# An antibody interface on a TfoX C-terminal domain

The target was a TfoX C-terminal domain-containing protein from *Enterococcus rivorum*, possibly represented here by a single domain. The site was largely helical, with a short loop and a hydrophobic patch flanked by charged side chains.

Target sequence: MKIEDVDGIGKVSSGKLKKVGIHTAEKLDEVGSKAAFLLVFENVDKSACLSFLYSLEAGCRRMRTVQLPLETKKDLQKFYKSLK

Starting antibody Fv: VH: EVQLQESGPSLVKPSQTLSLTCSVTGDSITRRLWSWIRKFPGNKLEYMGYIYSERSIDYHPSLKSRISITRDTSKNQYYLQLNSVTTEDTATYYCASYSLYVWGAGTTVTVSS VL: DIVLTQSPATLSVTPGDSVSLSCRASQSVSENLHWYQQKSHESPRLLIKYASQSLSGIPSRFSGSGSGTDFTLSINSVETEDFGMYFCQQSYELLSTFGGGTKLEIK

In silico complex, binder last:
Amino acid sequence: MKIEDVDGIGKVSSGKLKKVGIHTAEKLDEVGSKAAFLLVFENVDKSACLSFLYSLEAGCRRMRTVQLPLETKKDLQKFYKSLK
Amino acid sequence: EVQLQESGPSLVKPSQTLSLTCSVTGDSITRRLWSWIRKFPGNKLEYMGYIYSERSIDYHPSLKSRISITRDTSKNQYYLQLNSVTTEDTATYYCASYSLYVWGAGTTVTVSS
Amino acid sequence: DIVLTQSPATLSVTPGDSVSLSCRASQSVSENLHWYQQKSHESPRLLIKYASQSLSGIPSRFSGSGSGTDFTLSINSVETEDFGMYFCQQSYELLSTFGGGTKLEIK
């Protein structure tokens, strides 16, 4: 599945992922949301936000961001804050 | 300014395990993806693998059965372990940030009897 | 595996010459191609990122062009400090690969 075809990953986000070598949903699954976020943050967009991180995790799970478990969102937020 | 320094043995016997350390200063290792690259005699570069976390590691397919990349966040270091080395593993080994903007100085490892 | 083929393998020039180094990919890598210089006993130095993006601290005589499968590093008026090895690297795949290199040497 092409990365641009994943629900919740828009055109801008898919472009950033492609710039860091993530072209498919399957590759995003292998890399994981946190590592994919770091790749974009370090190499493409220093302003990458928490909502982008949520969309990556939701993409890995093939769900919408509003469907992410609360425990998952808390873990991702803790990771995001550790970068600031 | 981020700085990387490789350390480890310069000579390893065939069939033994090569172990290298990369010491990182100027940034936390949790803020980047880190990699190991090696340069063979004849100037061929090979990207060996990278680490983000203990659960997000990826390796060159030809090395997958004998390579391990690990990290210790309390020491701000990450490591290369290459098992069952042969003379074909003789190379200069570099640690680098994944983006390859920052490289260590490199350490030459010879695999010989 | 995406194979990067660099040509020529060796380029012998006189300081002041302008040169072009080629990197050809076995499949499209879009603009995800980067150029490095490595002098003897030094680590590689990034010269050009994403095919054509310049970097702070890199002399303006270095420039890059190309997209897809065919890429060029140009050095306008080679200086004596420019002799050494030049590598291309693709990051289209997360586990990237390098070209075999071009040696730039004095005639």

Residues are numbered sequentially along each chain, without an antibody numbering scheme. Binder residues are labelled heavy or light. All structures and effects on binding are a prediction model's estimates, not measurements.

Initially, heavy Leu33, Tyr52 and Tyr98 and light Leu94 covered the patch around target Leu38 and Leu39, while light Asn32, Tyr50 and Tyr92 met the target between Lys18 and His23. Each round mutated the baseline, meaning the best design so far.

## Heavy CDR-H2 and light CDR-L3

Round 1 changed heavy Ser56 to Thr: predicted binding improved greatly over the starting design. Serine, in CDR-H2, had made no steady contact, whereas threonine packed against target Val31 and hydrogen-bonded to its backbone. The added methyl group probably supplied hydrophobic contact while steadying the hydroxyl. Although heavy Tyr52 lost contact with target Phe79, this design became the baseline.

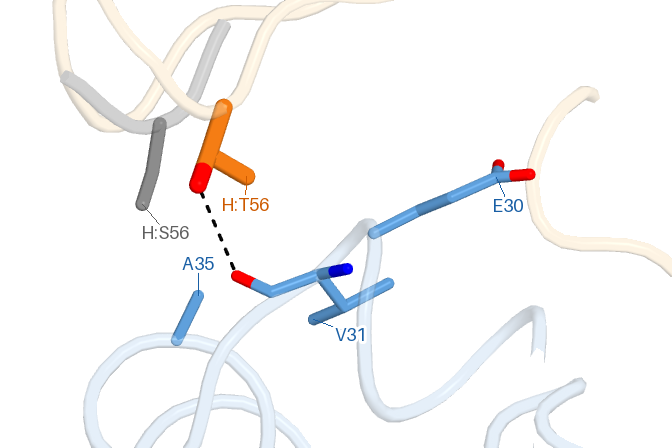
Heavy Ser56 to Thr near target Glu30, Val31 and Ala35, with the old side chain gray, the new one orange and target residues blue. Dashes in these pictures mark polar contacts in a single prediction; the description keeps to bonds found in a majority of the models.

In round 2, light Ser91 to Asp, in CDR-L3, was likely detrimental to binding. Serine had grazed target Lys19, Val20 and Gly21; aspartate grazed only Val20 and Gly21, forming no salt bridge. An unpartnered charge may have been costly here, as may the new proximity of heavy Asp58 to the like-charged target Glu30.

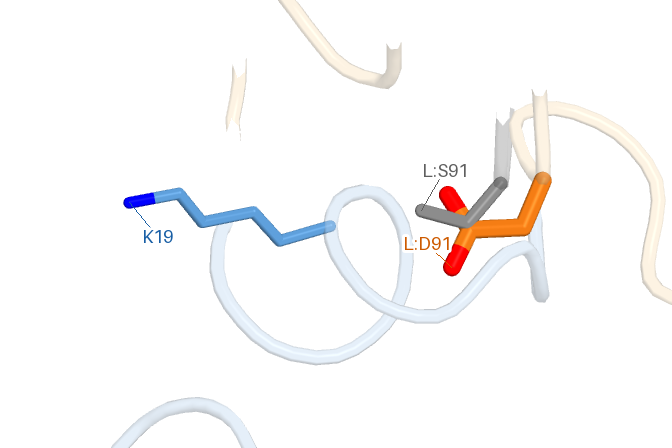
Light Ser91 to Asp near target Lys19.

Introducing light Tyr92 to Thr in round 3 greatly loosened the modelled grip. Tyrosine had packed against target His23 and hydrogen-bonded to it through its own backbone. The mutant could not be placed reliably, suggesting that the ring held this loop in position as a short, branched side chain could not.

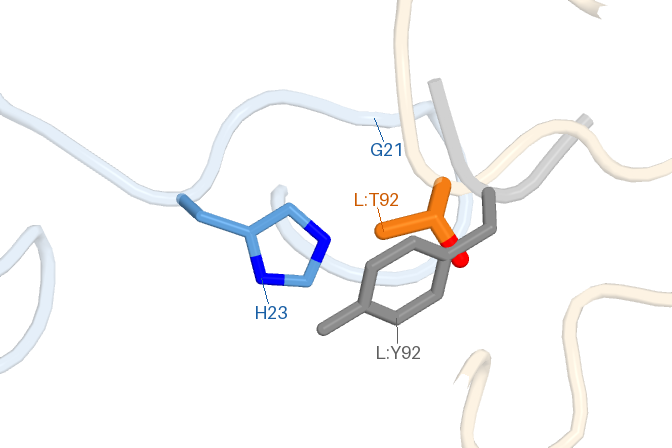
Light Tyr92 to Thr near target Gly21 and His23.

## The two CDR1 loops and their neighbours

Round 4 combined heavy Arg31 to Asn with light Glu93 to Gln, and predicted affinity was lost. Arginine, in CDR-H1, had reached the backbone of target Ser82 and packed against Leu83. The shorter asparagine hydrogen-bonded to Ser82 but packed on Phe79 instead. Light position 93 made no steady contact in either form, and light Asn32 gained a hydrogen bond to the target Lys18 backbone. Lost reach was a plausible, though unisolated, cause.

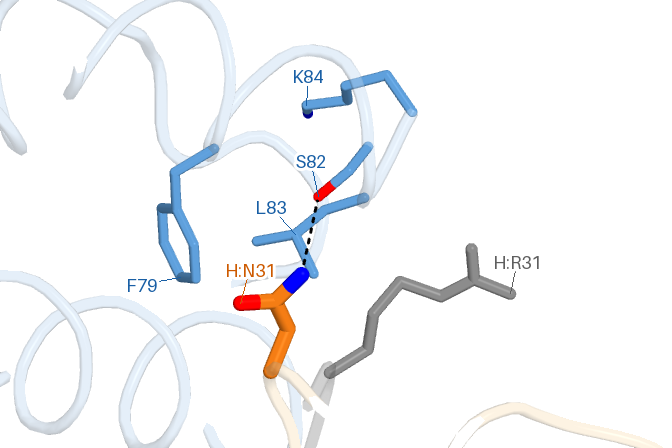
Heavy Arg31 to Asn near target Phe79, Ser82, Leu83 and Lys84.

Round 5 paired heavy Tyr52 to Trp with light Asn32 to Asp: computed binding deteriorated. Tryptophan kept tyrosine's packing on target Lys34, Ala35 and Leu38 and added Phe79. In CDR-L1, asparagine had packed on target Lys19 and hydrogen-bonded to its backbone, but aspartate only brushed Lys18 and Lys19. Its lack of a side-chain hydrogen-bond donor may have outweighed any benefit from the larger ring.

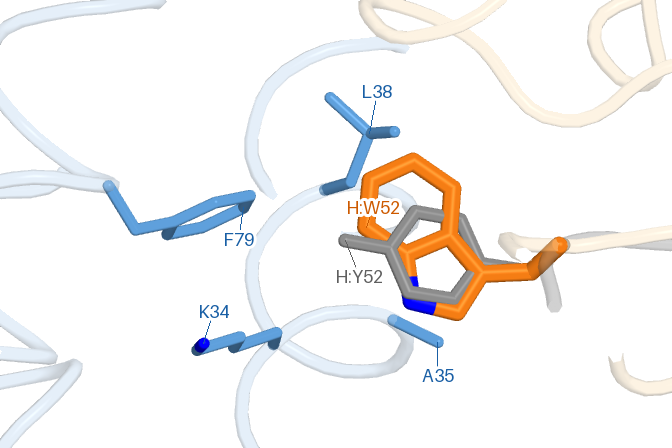
Heavy Tyr52 to Trp near target Lys34, Ala35, Leu38 and Phe79.

Heavy Arg31 to Val with light Asn32 to Gln, in round 6, was likely very detrimental to binding. No dependable complex emerged. Valine could not reproduce arginine's hydrogen bond to target Ser82, and glutamine may have been too long for the space beside target Lys19.

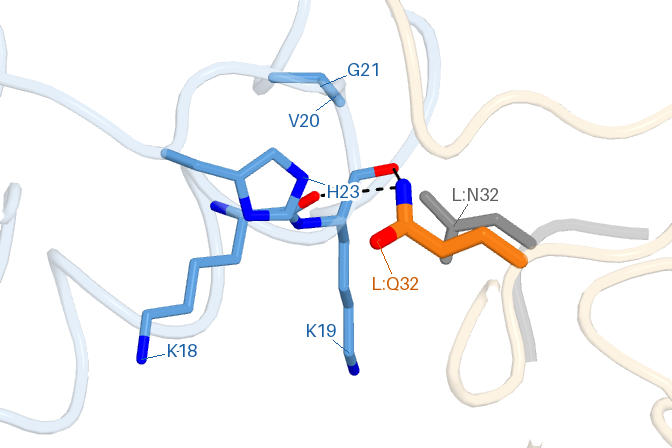
Light Asn32 to Gln near target Lys18, Lys19, Val20, Gly21 and His23.

Grafting heavy Leu33 to Val and heavy Ser99 to Asp onto the baseline in round 7 loosened its predicted grip. Leucine had spanned target Ala35, Leu38 and Leu39; valine reached only Leu39. In CDR-H3, serine's packing and hydrogen bond with target Glu42 gave way to a bond from the aspartate backbone to Asn43. Both reduced hydrophobic cover and an acid near Glu42 could have contributed.

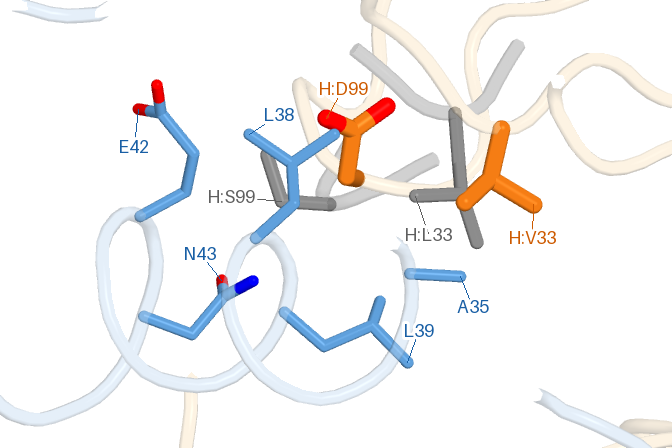
Heavy Leu33 to Val and Ser99 to Asp near target Ala35, Leu38, Leu39, Glu42 and Asn43.

With heavy Thr56 to Leu and light Glu31 to Asp in round 8, expected affinity fell sharply, and the binder's placement became uncertain. Glu31 had made no steady contact, so suspicion fell on leucine, which was bulkier than threonine and had no hydroxyl to offer the target Val31 backbone.

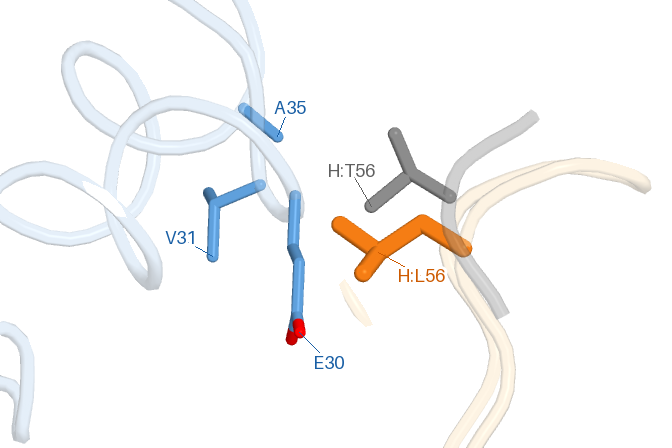
Heavy Thr56 to Leu near target Glu30, Val31 and Ala35.

Round 9 joined heavy Arg31 to Asn with light Tyr92 to Phe: predicted binding deteriorated severely. The model found no convincing arrangement to replace the contacts with target Ser82, Leu83 and His23. Since Asn31 had still allowed a defined complex in round 4, the tyrosine hydroxyl may have mattered too, although the earlier contacts did not show how.

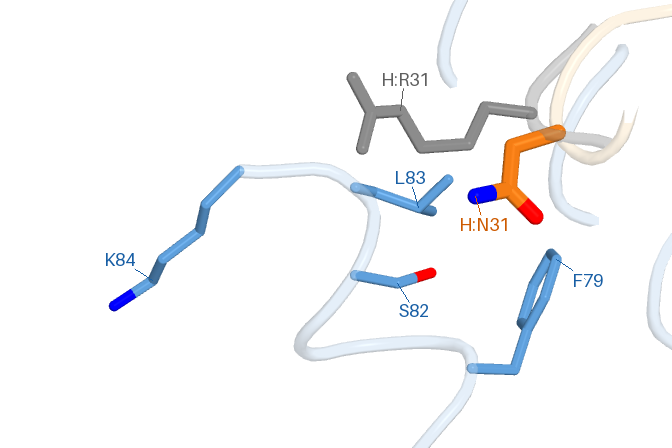
Heavy Arg31 to Asn near target Phe79, Ser82, Leu83 and Lys84.

In round 10, heavy Tyr52 to Ile with light Asn32 to Leu was likely highly unfavourable for binding, and gave no reliable pose. Isoleucine lacked the broad ring that had covered target Lys34, Ala35 and Leu38, while leucine could not hydrogen-bond to the target Lys19 backbone and may have fitted poorly. Their effects could not be separated.

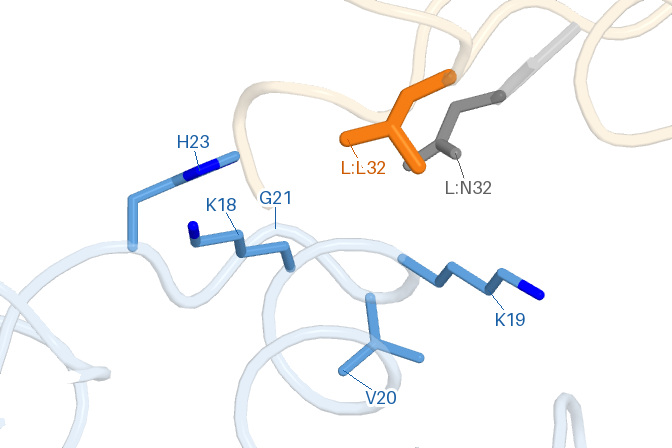
Light Asn32 to Leu near target Lys18, Lys19, Val20, Gly21 and His23.

## Around target Lys19 and Leu39

Adding heavy Arg31 to Gly and light Tyr50 to Leu in round 11 greatly weakened the modelled grip, leaving the complex poorly defined. Glycine removed the side chain that had reached target Ser82 and Leu83. In CDR-L2, leucine removed the ring and hydroxyl of a residue that had packed on target Lys19 and bonded to its backbone. Either loss might have sufficed.

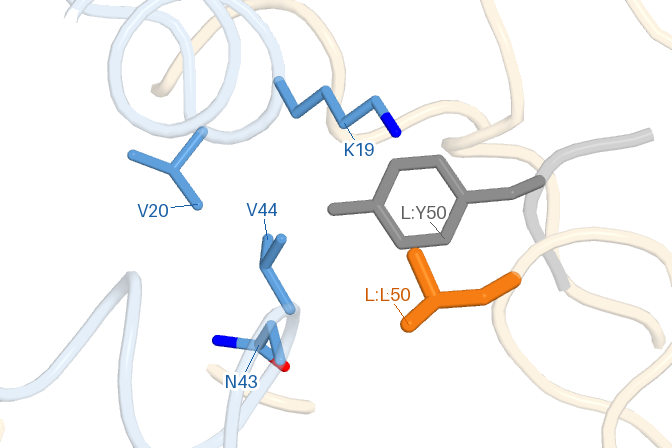
Light Tyr50 to Leu near target Lys19, Val20, Asn43 and Val44.

As a result of heavy Tyr101 to Ser and light Asn32 to Val in round 12, predicted affinity was gained. Tyr101, in CDR-H3, had only skimmed target Glu42 and Asn43, and serine made no steady contact. Valine gave up the hydrogen bond to target Lys19 but kept the packing, suggesting that compact fit could compensate for that bond. Neither mutation was tested alone, and both entered the baseline.

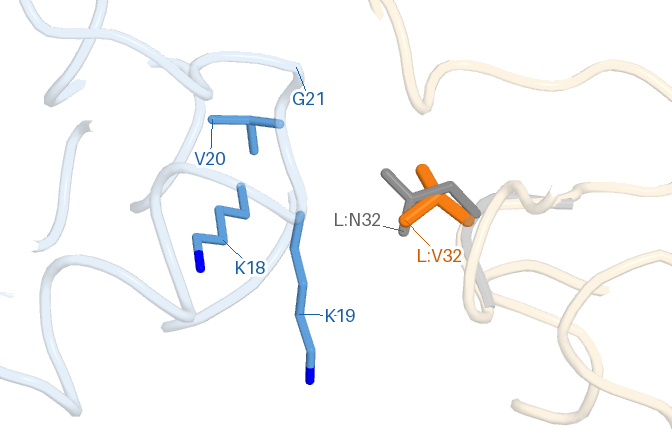
Light Asn32 to Val near target Lys18, Lys19, Val20 and Gly21.

Round 13 brought together heavy Tyr52 to Trp and heavy Tyr98 to Asp: computed binding deteriorated greatly. Tryptophan again added target Phe79, but aspartate merely brushed Leu39 and Glu42, where tyrosine had packed on Leu39. Heavy Leu33 also lost target Ala35 and Leu38, and heavy Thr56 lost its hydrogen bond to Val31. An acid probably suited this hydrophobic patch poorly, though the larger ring may also have disturbed the fit.

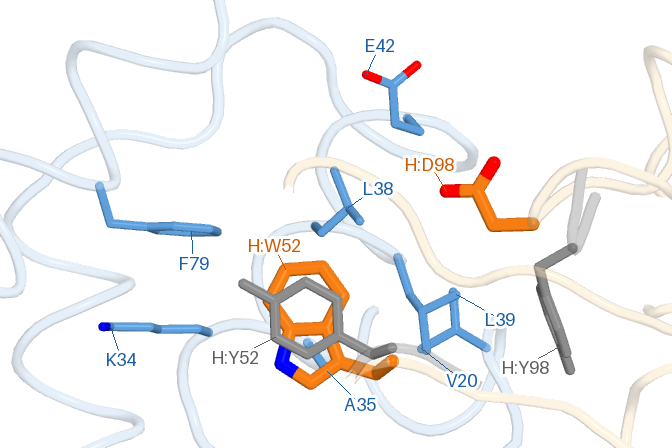
Heavy Tyr52 to Trp and Tyr98 to Asp near target Val20, Lys34, Ala35, Leu38, Leu39, Glu42 and Phe79.

Heavy Leu33 to Ile with light Tyr50 to Glu, in round 14, was likely very harmful to binding. Isoleucine kept target Ala35 and Leu39 but missed Leu38. Glutamate replaced tyrosine's packing and backbone bond at target Lys19 with a salt bridge, and light Lys49 gained packing and a hydrogen bond at target Asn43. These new contacts apparently could not repay the lost fit.

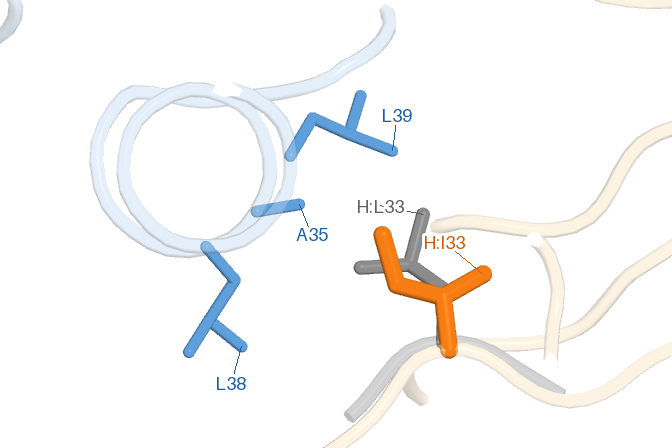
Heavy Leu33 to Ile near target Ala35, Leu38 and Leu39.

Placing light Val32 to Tyr on the baseline in round 15 sharply loosened its predicted grip. Valine had packed against target Lys19, whereas tyrosine yielded no credible pose. This single mutation suggested limited room, consistent with the paired trials of glutamine and leucine here.

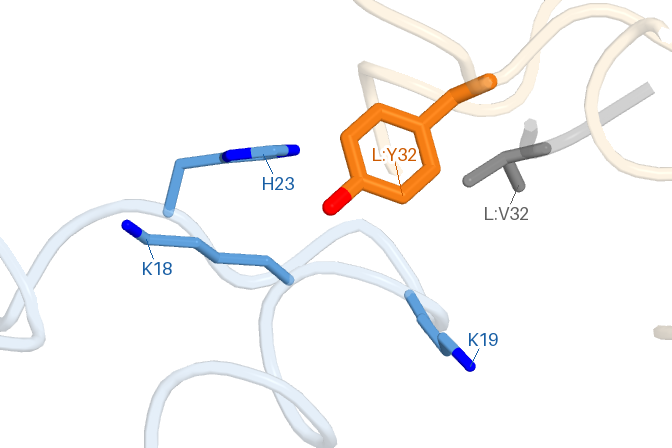
Light Val32 to Tyr near target Lys18, Lys19 and His23.

Through heavy Leu33 to Gln and light Tyr50 to Lys in round 16, much predicted affinity was lost, along with any dependable placement. Glutamine would have put a polar amide against target Ala35, Leu38 and Leu39, and lysine would have exchanged the ring on target Lys19 for a like charge. Both were plausible causes.

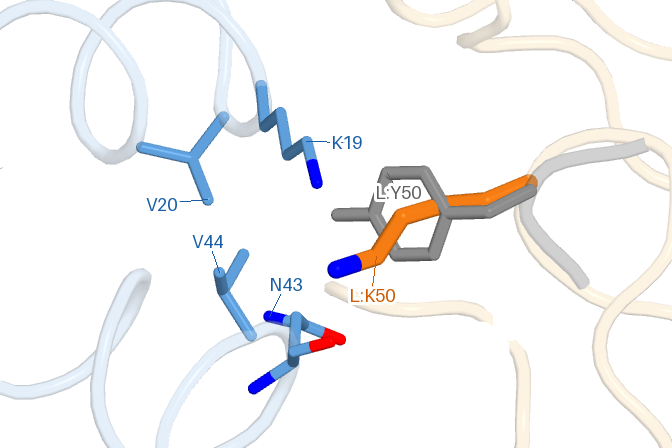
Light Tyr50 to Lys, laid onto the earlier design's pose, near target Lys19, Val20, Asn43 and Val44.

## The rim of the interface

Round 17 combined heavy Arg31 to Asn with light Glu31 to Tyr: modelled binding deteriorated sharply, and no reliable complex was obtained. In this baseline Glu31 formed a salt bridge with target Lys19, which tyrosine could not preserve. That loss may have compounded the shorter reach toward target Leu83.

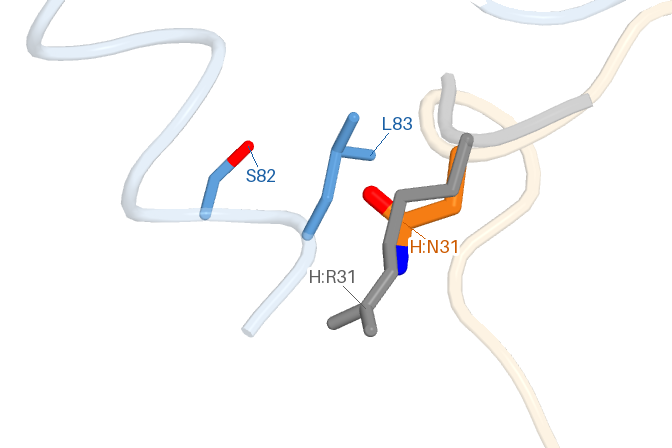
Heavy Arg31 to Asn, laid onto the earlier design's pose, near target Ser82 and Leu83.

In round 18, light Ser30 to Asp with light Gln53 to Glu was likely beneficial for binding, and both were retained. Neither position, in CDR-L1 and CDR-L2 respectively, contacted the target steadily before or after, so contacts did not explain the gain. Longer-range attraction to the target's lysines was one possibility.

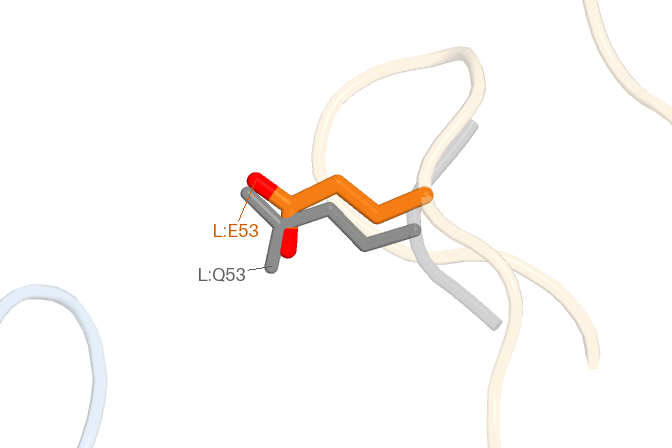
Light Gln53 to Glu, with no target residue close enough to be drawn.

## What the target favoured

The best design came from round 18 and carried heavy Thr56 and Ser101 with light Asp30, Val32 and Glu53. It was predicted to bind far better than the starting antibody, with a confidently modelled interface.

Final sequence: VH: EVQLQESGPSLVKPSQTLSLTCSVTGDSITRRLWSWIRKFPGNKLEYMGYIYSERTIDYHPSLKSRISITRDTSKNQYYLQLNSVTTEDTATYYCASYSLSVWGAGTTVTVSS VL: DIVLTQSPATLSVTPGDSVSLSCRASQSVDEVLHWYQQKSHESPRLLIKYASESLSGIPSRFSGSGSGTDFTLSINSVETEDFGMYFCQQSYELLSTFGGGTKLEIK

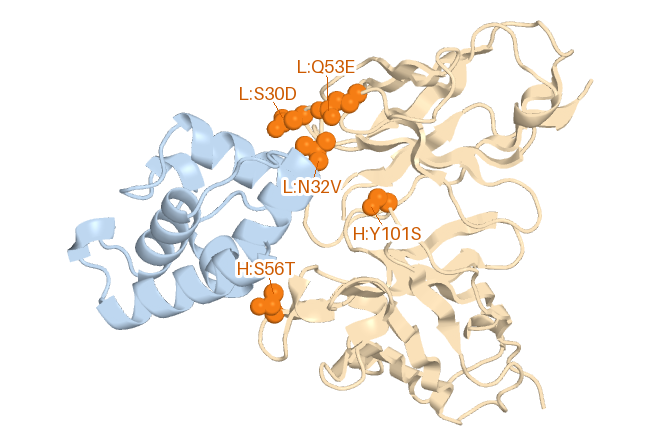
The final complex, with the target pale blue, the binder pale orange and side chains that differ from the start as orange spheres.

On the heavy chain, the predictions favoured hydrophobic cover of target Ala35, Leu38 and Leu39, supplied by Leu33, Tyr52 and Tyr98, and the long reach of Arg31 to target Ser82 and Leu83. The clearest preference was for Thr56, small enough to pack on target Val31 while hydrogen-bonding to its backbone.

On the light chain, they favoured surrounding target Lys19 with aromatic Tyr50, compact Val32 and acidic Glu31, while Tyr92 held target His23 and Leu94 packed on Gly21 and Lys27. Added acids were favoured only at light positions 30 and 53, outside direct contact.

The predictions argued most directly against bulk at light 32, an acid at light 91 and threonine at light 92. Paired mutations, which left individual blame uncertain, also argued against shortening heavy Arg31, reshaping heavy Leu33 or replacing the packed tyrosines, even in exchange for a salt bridge.